# Designing a minibinder against a phage N-6-adenine-methyltransferase

The target was a bacterial phage N-6-adenine-methyltransferase.

Target sequence: MRENDEWYTPKEIIQSLGEFDLDPATSLIAYEQNKSAKRYFTAENDGLLQEWHGRVWLNPPYPNPLIQQFLRKMAEHNNGIALVFAKIEAKWFHDIVLKCATAVKFLYNRVRFYKPDGTQGLQPRNGSMLIAYGRDNAEMLMNNALKGKFLFLN

Starting minibinder: DEEEEKKKEYTKEFRERLKEAIANAPPGETPVILLDLDDDNNAKFVTKYAPKGDPDFLYFIILFFLFYDDDD

Co-folded model of the target and the binder:
């Protein structure tokens, strides 16, 4: 068991994984904090209805069915990295992630997030994982600075 | 820099192991490859095979890998 129970911020995570072209599920407040990608969509745009191009950073909305819909669209796009809670008991992990993702990394350190309404969580409650779609993204995830367990799946 | 050289080394090993695992995969199965780094950044690779299109079996591999240590 790792002794150090530190936490990451989304900006730190994103910077460790290179440059992204699109964030289809952010907010103005979140984007101001992390500058996740060159282009972005918010809830007003509805990223599920847009065409996705390039290398995608996805931190999807938490409620069902939106998280499932975004993960399915990312799997179809198949070029990017998603950050989600490490809820391996969730049906979307079984049905979408295990079937479609190229690789996952279960982070040892927790991640502090901004909520969709712009408020920041004061203390991380859940562990997180990164999900890579495409082999180039899987290799970037494998060898970035973030500590965790890496698995190649597909 | 030493960190970048170590990343190049285990990245190369991953690619070699994946190529070998694909070539050696039993019919209807796909490789699952774990990489875990110890506190000294030494890489540990484990290769398993899971039936294609069977997320239940893959899920059990992941549970075992995440939660069971052999030193117990």
């Amino acid at each position: 068991m790792r002794e150090n129970d530190e936490w990451y911020t989304p900006k730190e995570i994103i910077q460790s994984l290179g440059e992204f072209d699109l964030d289809p599920a952010t907010s103005l407040i979140a984007y101001e904090q992390n500058k996740s990608a060159k282009r972005y969509f918010t809830a007003e745009n509805d990223g599920l209805l847009q065409e996705w191009h390039g290398r995608v950073w996805l931190n999807p909305p938490y409620p069902n069915p939106l998280i499932q819909q975004f993960l399915r669209k990312m799997a179809e796009h198949n070029n990017g990295i998603a950050l989600v809670f490490a809820k391996i008991e969730a049906k979307w992990f079984h049905d979408i992630v295990l079937k479609c993702a190229t690789a996952v990394k279960f982070l040892y350190n927790r991640v502090r997030f901004y909520k969709p309404d712009g408020t920041q969580g004061l203390q991380p409650r859940n562990g997180s994982m990164l999900i890579a779609y495409g082999r180039d993204n899987a290799e970037m995830l494998m060898n970035n600075a973030l500590k965790g367990k890496f698995l190649f799946l597909n | 820099d030493e960190e970048e050289e170590k990343k190049k080394e285990y990245t190369k090993e991953f690619r070699e192991r994946l190529k070998e695992a694909i070539a050696n995969a039993p019919p209807g199965e796909t490789p699952v490859i774990l990489l875990d780094l110890d506190d000294d950044n030494n890489a540990k690779f484990v290769t398993k095979y899971a039936p294609k299109g069977d997320p239940d079996f893959l899920y059990f591999i992941i549970l075992f890998f995440l939660f069971y240590d052999d030193d117990d």

Every structure and outcome here reflects a computer prediction of the interface, not a laboratory measurement.

## Step 1: L18Y

With L18Y, predicted binding came out weaker than for the starting design. Leu18, in the binder's first helix, packed against the target's Arg135 and Phe152. Tyrosine kept both partners, but the binder's Arg15 stopped packing against the target's Glu139. The larger ring may have displaced its neighbor, and leucine was kept.

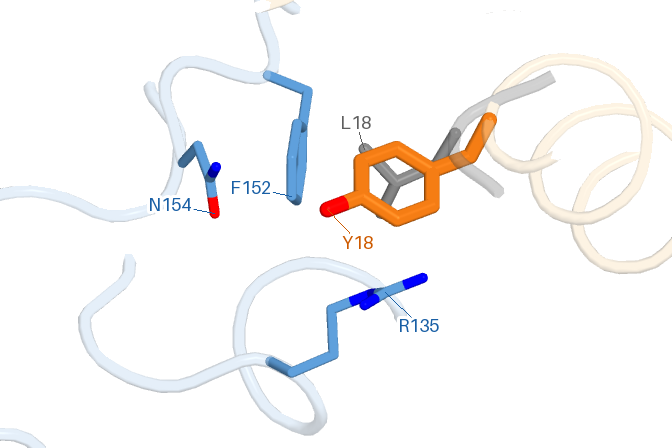
L18Y beside the target's Arg135, Phe152 and Asn154, with the old side chain gray, the new one orange and target residues blue. Here and below, any dashes link polar atoms that lie close in one sampled model; the text counts only contacts that most of the models share.

## Step 2: L34F

L34F lowered the predicted affinity and was dropped. In the binder's first strand, leucine and phenylalanine both rested on the target's Leu151, and the binder's Ile62 now reached that residue too. These contacts left the decline unexplained.

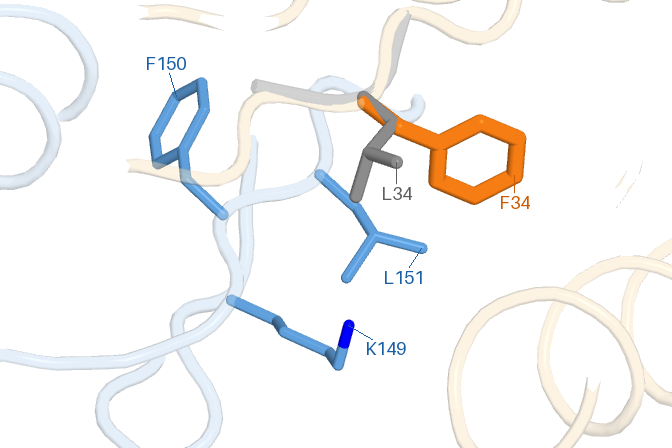
L34F with the target's Lys149, Phe150 and Leu151.

## Step 3: T30K

Checked in silico, T30K looked like an upgrade. Thr30, in the binder's first strand, had only grazed the target's Leu153. Lysine hydrogen-bonded to the backbone of Leu153 and to Asn154, the target's last residue. Its long, flexible side chain probably reached polar groups that threonine could not. Although the binder's Pro55 lost its packing against the target's Lys99, this design became the running best.

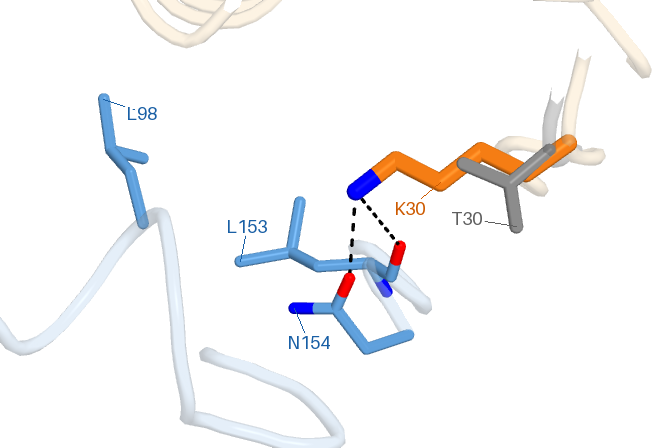
T30K with the target's Leu98, Leu153 and Asn154.

## Step 4: Y59P

With Y59P, predicted binding came out far weaker than for the running best. Tyr59, in the binder's second helix, had lain against the target's Ile88, Phe93, His94 and Leu98. The proline variant could not be placed reliably on the target. Proline removes the broad aromatic surface and lacks the amide hydrogen a helix needs, so both packing and fold may have suffered. Tyrosine stayed.

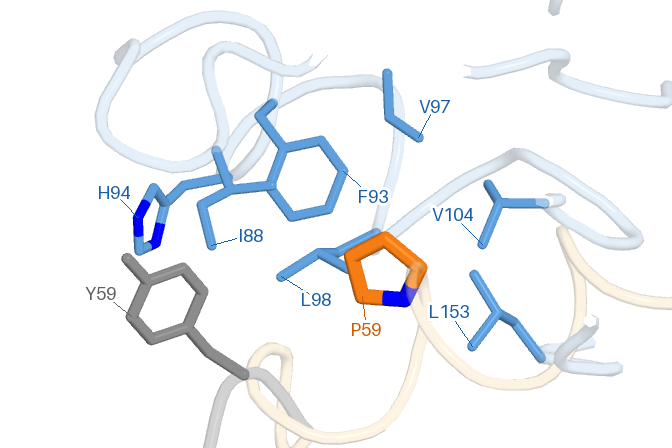
Y59P, laid onto the earlier design's pose, with the target's Ile88, Phe93, His94 and Leu98 among the residues drawn.

## Step 5: T11L/L35A

T11L/L35A raised the predicted affinity. In the binder's first helix, Thr11 had touched the target's Met142 and hydrogen-bonded to Asn143. Leucine gave up that bond and packed against Glu139 and Met142. In the first strand, Ala35 preserved leucine's packing on the target's Met142 and Phe150, along with the backbone hydrogen bond to Phe150.

The binder's Phe14 also reached Phe150, and its Lys7 gained a backbone hydrogen bond with Asn143, while its Leu58 lost the target's Leu153. Alanine may have made room for Phe14, but neither substitution could be credited alone. Both were carried forward.

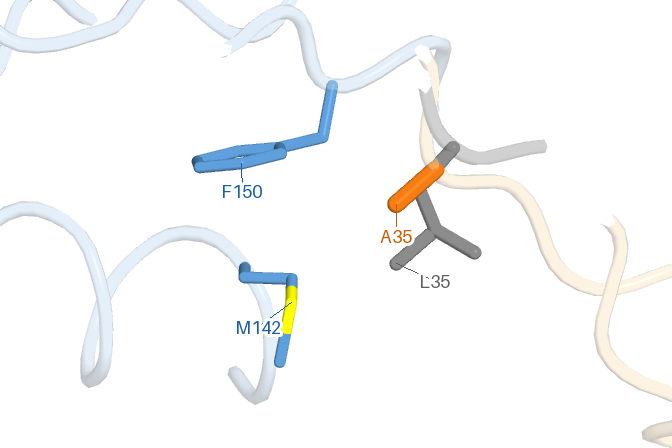
L35A with the target's Met142 and Phe150.

## Step 6: V32I/A35I

In silico, V32I/A35I looked like a downgrade. In the binder's first strand, Val32 had brushed the target's Phe152 and Leu153, whereas isoleucine packed on Leu153. Ile35 retained alanine's contacts with the target's Met142 and Phe150, but the binder's Phe14 lost Phe150. That fitted the idea that bulk at position 35 crowds Phe14, though V32I may also have contributed. Neither was kept.

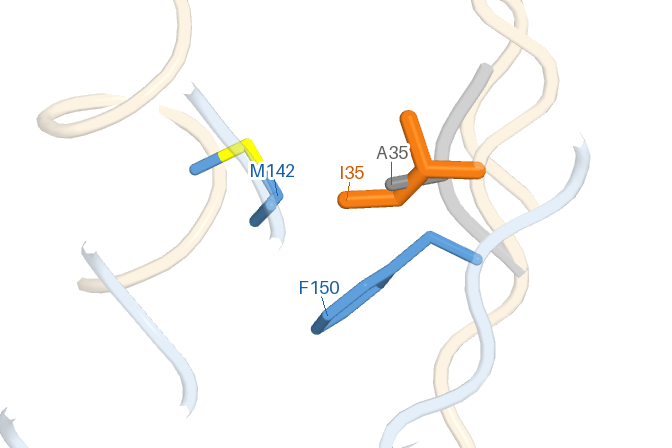
A35I with the target's Met142 and Phe150.

## Step 7: I33L/L58F

With I33L/L58F, modelled binding fell far below that of the running best. Binder strand position 33 kept its backbone hydrogen bond with the target's Phe152, and position 58, in the second helix, still packed on the target's Leu98. The binder's Leu63 gained the target's Ile88, while its Leu18 lost Arg135. Such modest changes did not account for so large a drop, and the pair was discarded.

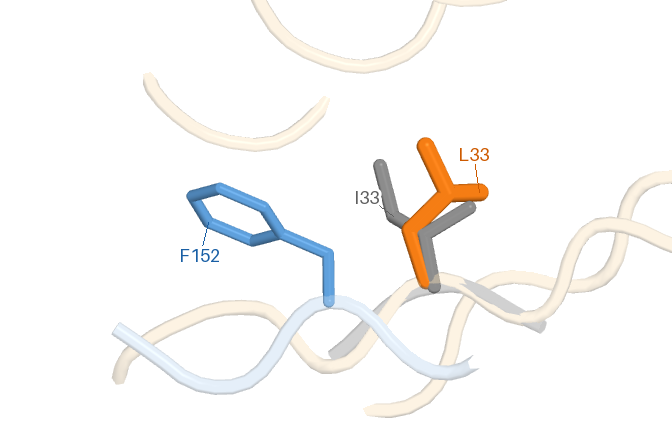
I33L with the target's Phe152.

## Step 8: D36E/D56E

D36E/D56E improved the predicted affinity. Asp36, in the binder's first strand, had packed against and hydrogen-bonded to the target's Tyr108. Glutamate kept the bond, shifted its packing to the target's Lys149 and formed a salt bridge with it. In the second helix, Asp56 had lacked a steady partner, but Glu56 hydrogen-bonded to the target's His94.

Each substitution added one methylene without changing the charge, so longer reach was a plausible explanation, though their shares were unknown. The binder's Asn41 also bonded to the target's Lys147, and its Leu58 regained Leu153, while its Ile62 lost Leu151. This became the running best.

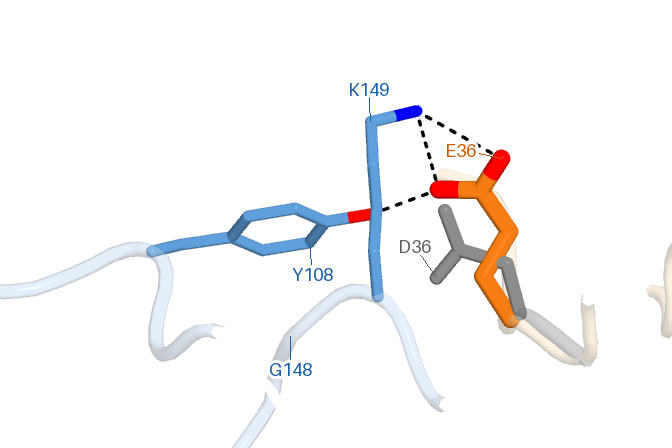
D36E with the target's Tyr108, Gly148 and Lys149.

## Step 9: Y10R/L37Q

Checked computationally, Y10R/L37Q looked about even with the running best. In the binder's first helix, Tyr10 had packed on the target's Met142, whereas arginine lay against Asn143 and hydrogen-bonded to it, including its backbone. In the first strand, Leu37 had skimmed the target's Tyr108, while glutamine packed on Lys147. Other contacts came and went, with the binder's Leu11 losing Met142. Gains and losses apparently balanced, and neither substitution was adopted.

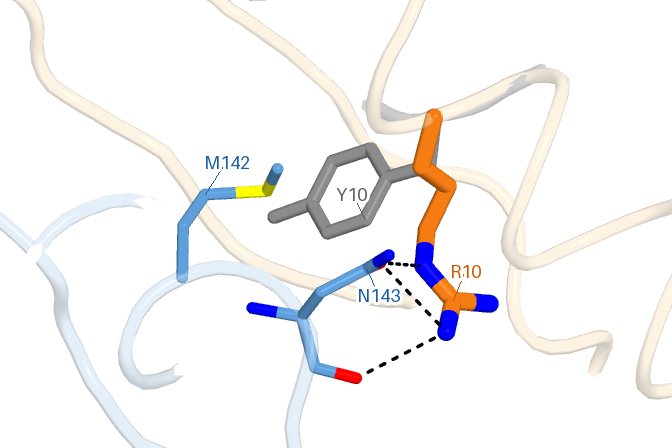
Y10R with the target's Met142 and Asn143.

## Step 10: L58N/L63K

With L58N/L63K, predicted binding came out far weaker than for the running best. Both positions lay in the binder's second helix. Leu58 had packed on the target's Leu98 and Leu153. Asparagine still touched Leu153 and bonded to its backbone, but lost Leu98. Leu63 had only brushed the target's Ile88, and lysine made similarly faint contact with Ile88 and Glu89.

The binder's Tyr59 gained a hydrogen bond to Glu89, yet the new bonds probably could not repay the loss of nonpolar surface beside a hydrophobic patch. Either substitution could have been responsible, and both leucines stayed.

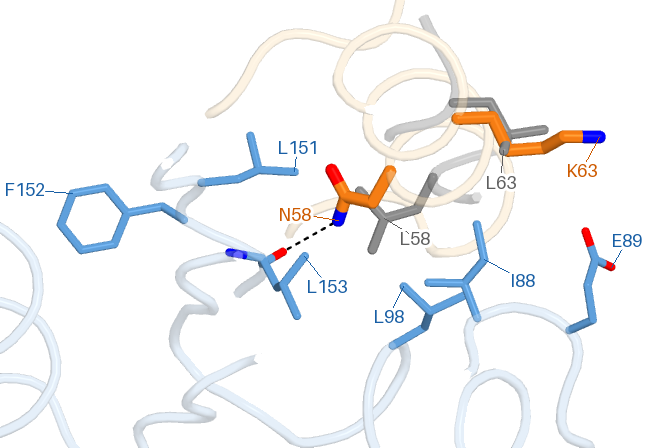
L58N/L63K with target residues including Ile88, Glu89, Leu98 and Leu153.

## Step 11: F65Y

F65Y left the predicted affinity about level. Phe65, in the binder's second helix, packed on the target's Leu151, and tyrosine touched Lys149 as well. The binder's Ile62 and Leu66 gained packing, while its Leu11 and Leu34 lost some. The added hydroxyl formed no hydrogen bond to the target, suggesting that the shared ring did the work. Phenylalanine was retained.

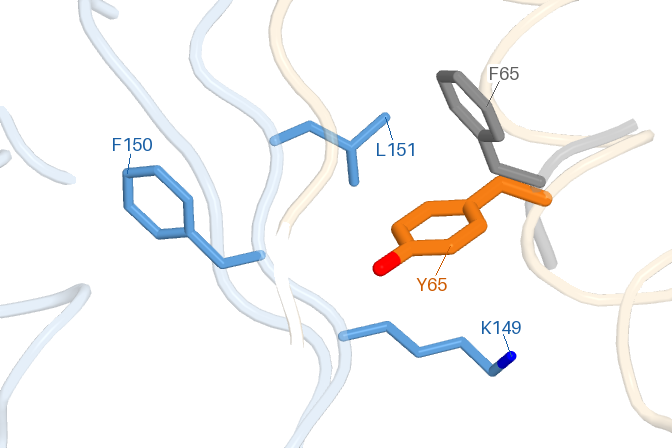
F65Y with the target's Lys149, Phe150 and Leu151.

## Step 12: L18F/A35L

In silico, L18F/A35L looked like a major downgrade. The binder's Phe18 kept leucine's contacts with the target's Arg135 and Phe152, and Leu35 kept alanine's with Met142 and Phe150. The losses fell on the binder's first helix, where Tyr10 no longer packed on Met142, Phe14 on Phe150, or Arg15 on Glu139.

The Arg15 loss echoed the aromatic substitution in step 1, and the Phe14 loss echoed the larger residue at position 35 in step 6. Extra bulk at both sites may have pushed the helix out of place. The pair was rejected.

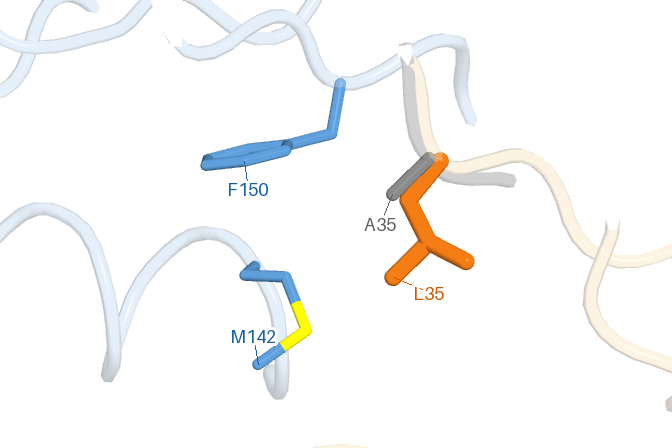
A35L with the target's Met142 and Phe150.

## Step 13: P31F/E36Y

With P31F/E36Y, computed binding came out far below that of the running best. In the binder's first strand, Pro31 had grazed the target's Phe152 and Leu153, and phenylalanine packed on Phe152. Tyr36 still touched the target's Lys149 but lost glutamate's salt bridge and its hydrogen bond to Tyr108. The binder's Leu58 and Ile62 both lost Leu153. Removing the carboxylate was a likely cost, although replacing a rigid proline could also have unsettled the strand. Neither was kept.

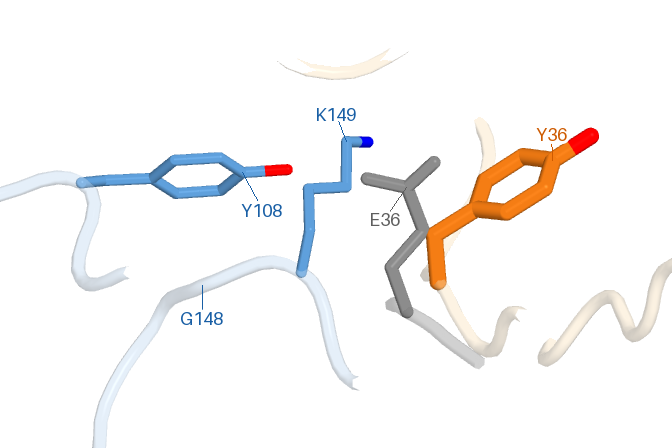
E36Y with the target's Tyr108, Gly148 and Lys149.

## Step 14: R15K/N41D

R15K/N41D made little difference to the predicted affinity. In the binder's first helix, Lys15 preserved arginine's packing and salt bridge with the target's Glu139, though the binder's Phe14 lost that residue. In the second strand, Asp41 replaced asparagine's hydrogen bond to the target's Lys147 with a salt bridge. Both sites kept a compatible partner, which may explain the even result. The running best stood.

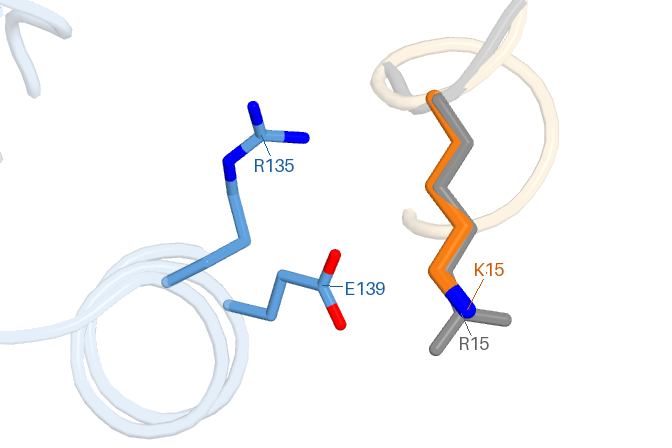
R15K with the target's Arg135 and Glu139.

## Step 15: Y10R

Checked alone in silico, Y10R looked about equal to the running best. As in step 9, the binder's Arg10 exchanged tyrosine's packing on the target's Met142 for packing and hydrogen bonds with Asn143. The binder's Leu11 and Ala35 lost Met142, while its Phe45 gained it. The trade again appeared even, implying that L37Q had mattered little in the earlier pair. Tyrosine remained.

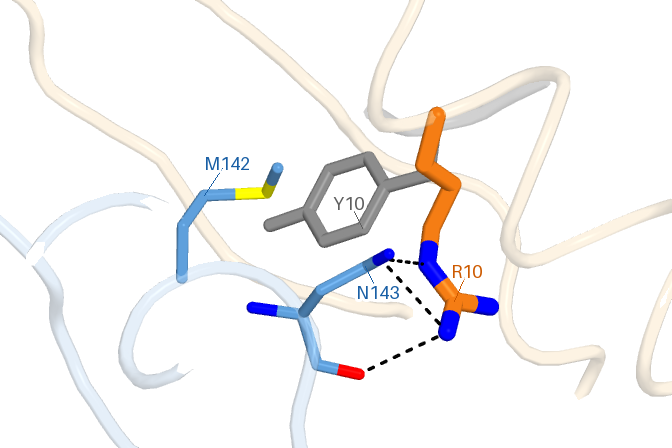
Y10R with the target's Met142 and Asn143.

## Step 16: L11W

With L11W, predicted binding came out weaker than for the running best. The binder's Trp11 kept leucine's packing on the target's Glu139 and Met142, added Ala138 and hydrogen-bonded to Glu139. However, the binder's Phe14 and Arg15 stopped packing on Glu139, and its Lys7 lost the backbone hydrogen bond with Asn143. The large indole seemed to gain contacts at its neighbors' expense, and leucine was kept.

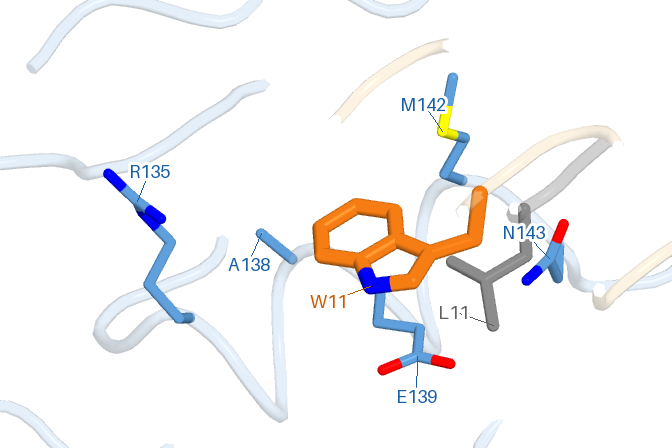
L11W with target residues including Ala138, Glu139, Met142 and Asn143.

## What the target wants from a binder

The best design overall came from step 8 and carried T11L/T30K/L35A/D36E/D56E. It had a confidently modelled interface and was predicted to bind far better than the starting design.

Final sequence: DEEEEKKKEYLKEFRERLKEAIANAPPGEKPVILAELDDDNNAKFVTKYAPKGDPEFLYFIILFFLFYDDDD

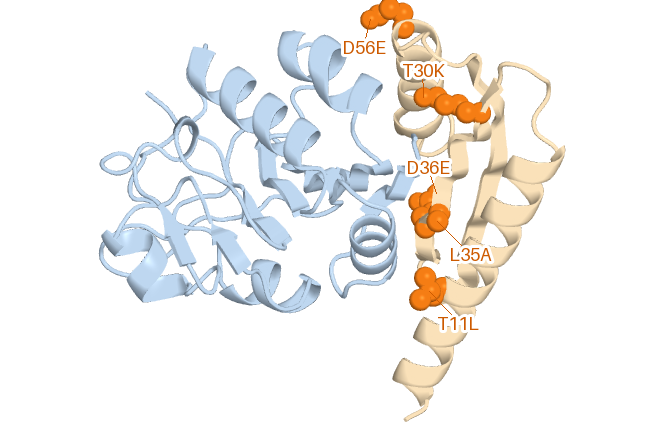
The whole final complex, with the target pale blue, the binder pale orange and side chains that differ from the start as orange spheres.

The predictions favored a binder strand paired through positions 33 and 35 with the backbone of the target's Phe152 and Phe150, supported by two helices. In the first helix, Leu11, Phe14 and Leu18 covered the target's Met142, Phe150 and Phe152, apparently helped by a small alanine at strand position 35. In the second, Leu58, aromatic Tyr59 and Ile62 covered the patch around the target's Phe93 and Leu98, with a ring at position 65 on Leu151.

Among polar contacts, the predictions favored long side chains: the binder's Lys30 for the target's C-terminal residues, Glu36 for Tyr108 and Lys149, and Glu56 for His94. A positive residue at binder position 15 paired with the target's Glu139, and position 10 accepted tyrosine or arginine.

The predictions disfavored proline at binder position 59, tryptophan at 11, tyrosine at 18 and phenylalanine at 34. On evidence from paired substitutions only, they also discouraged enlarging Ala35, removing the acid at 36 and replacing Leu58. Added bulk or extra hydrogen bonds were not enough when neighboring packing was lost.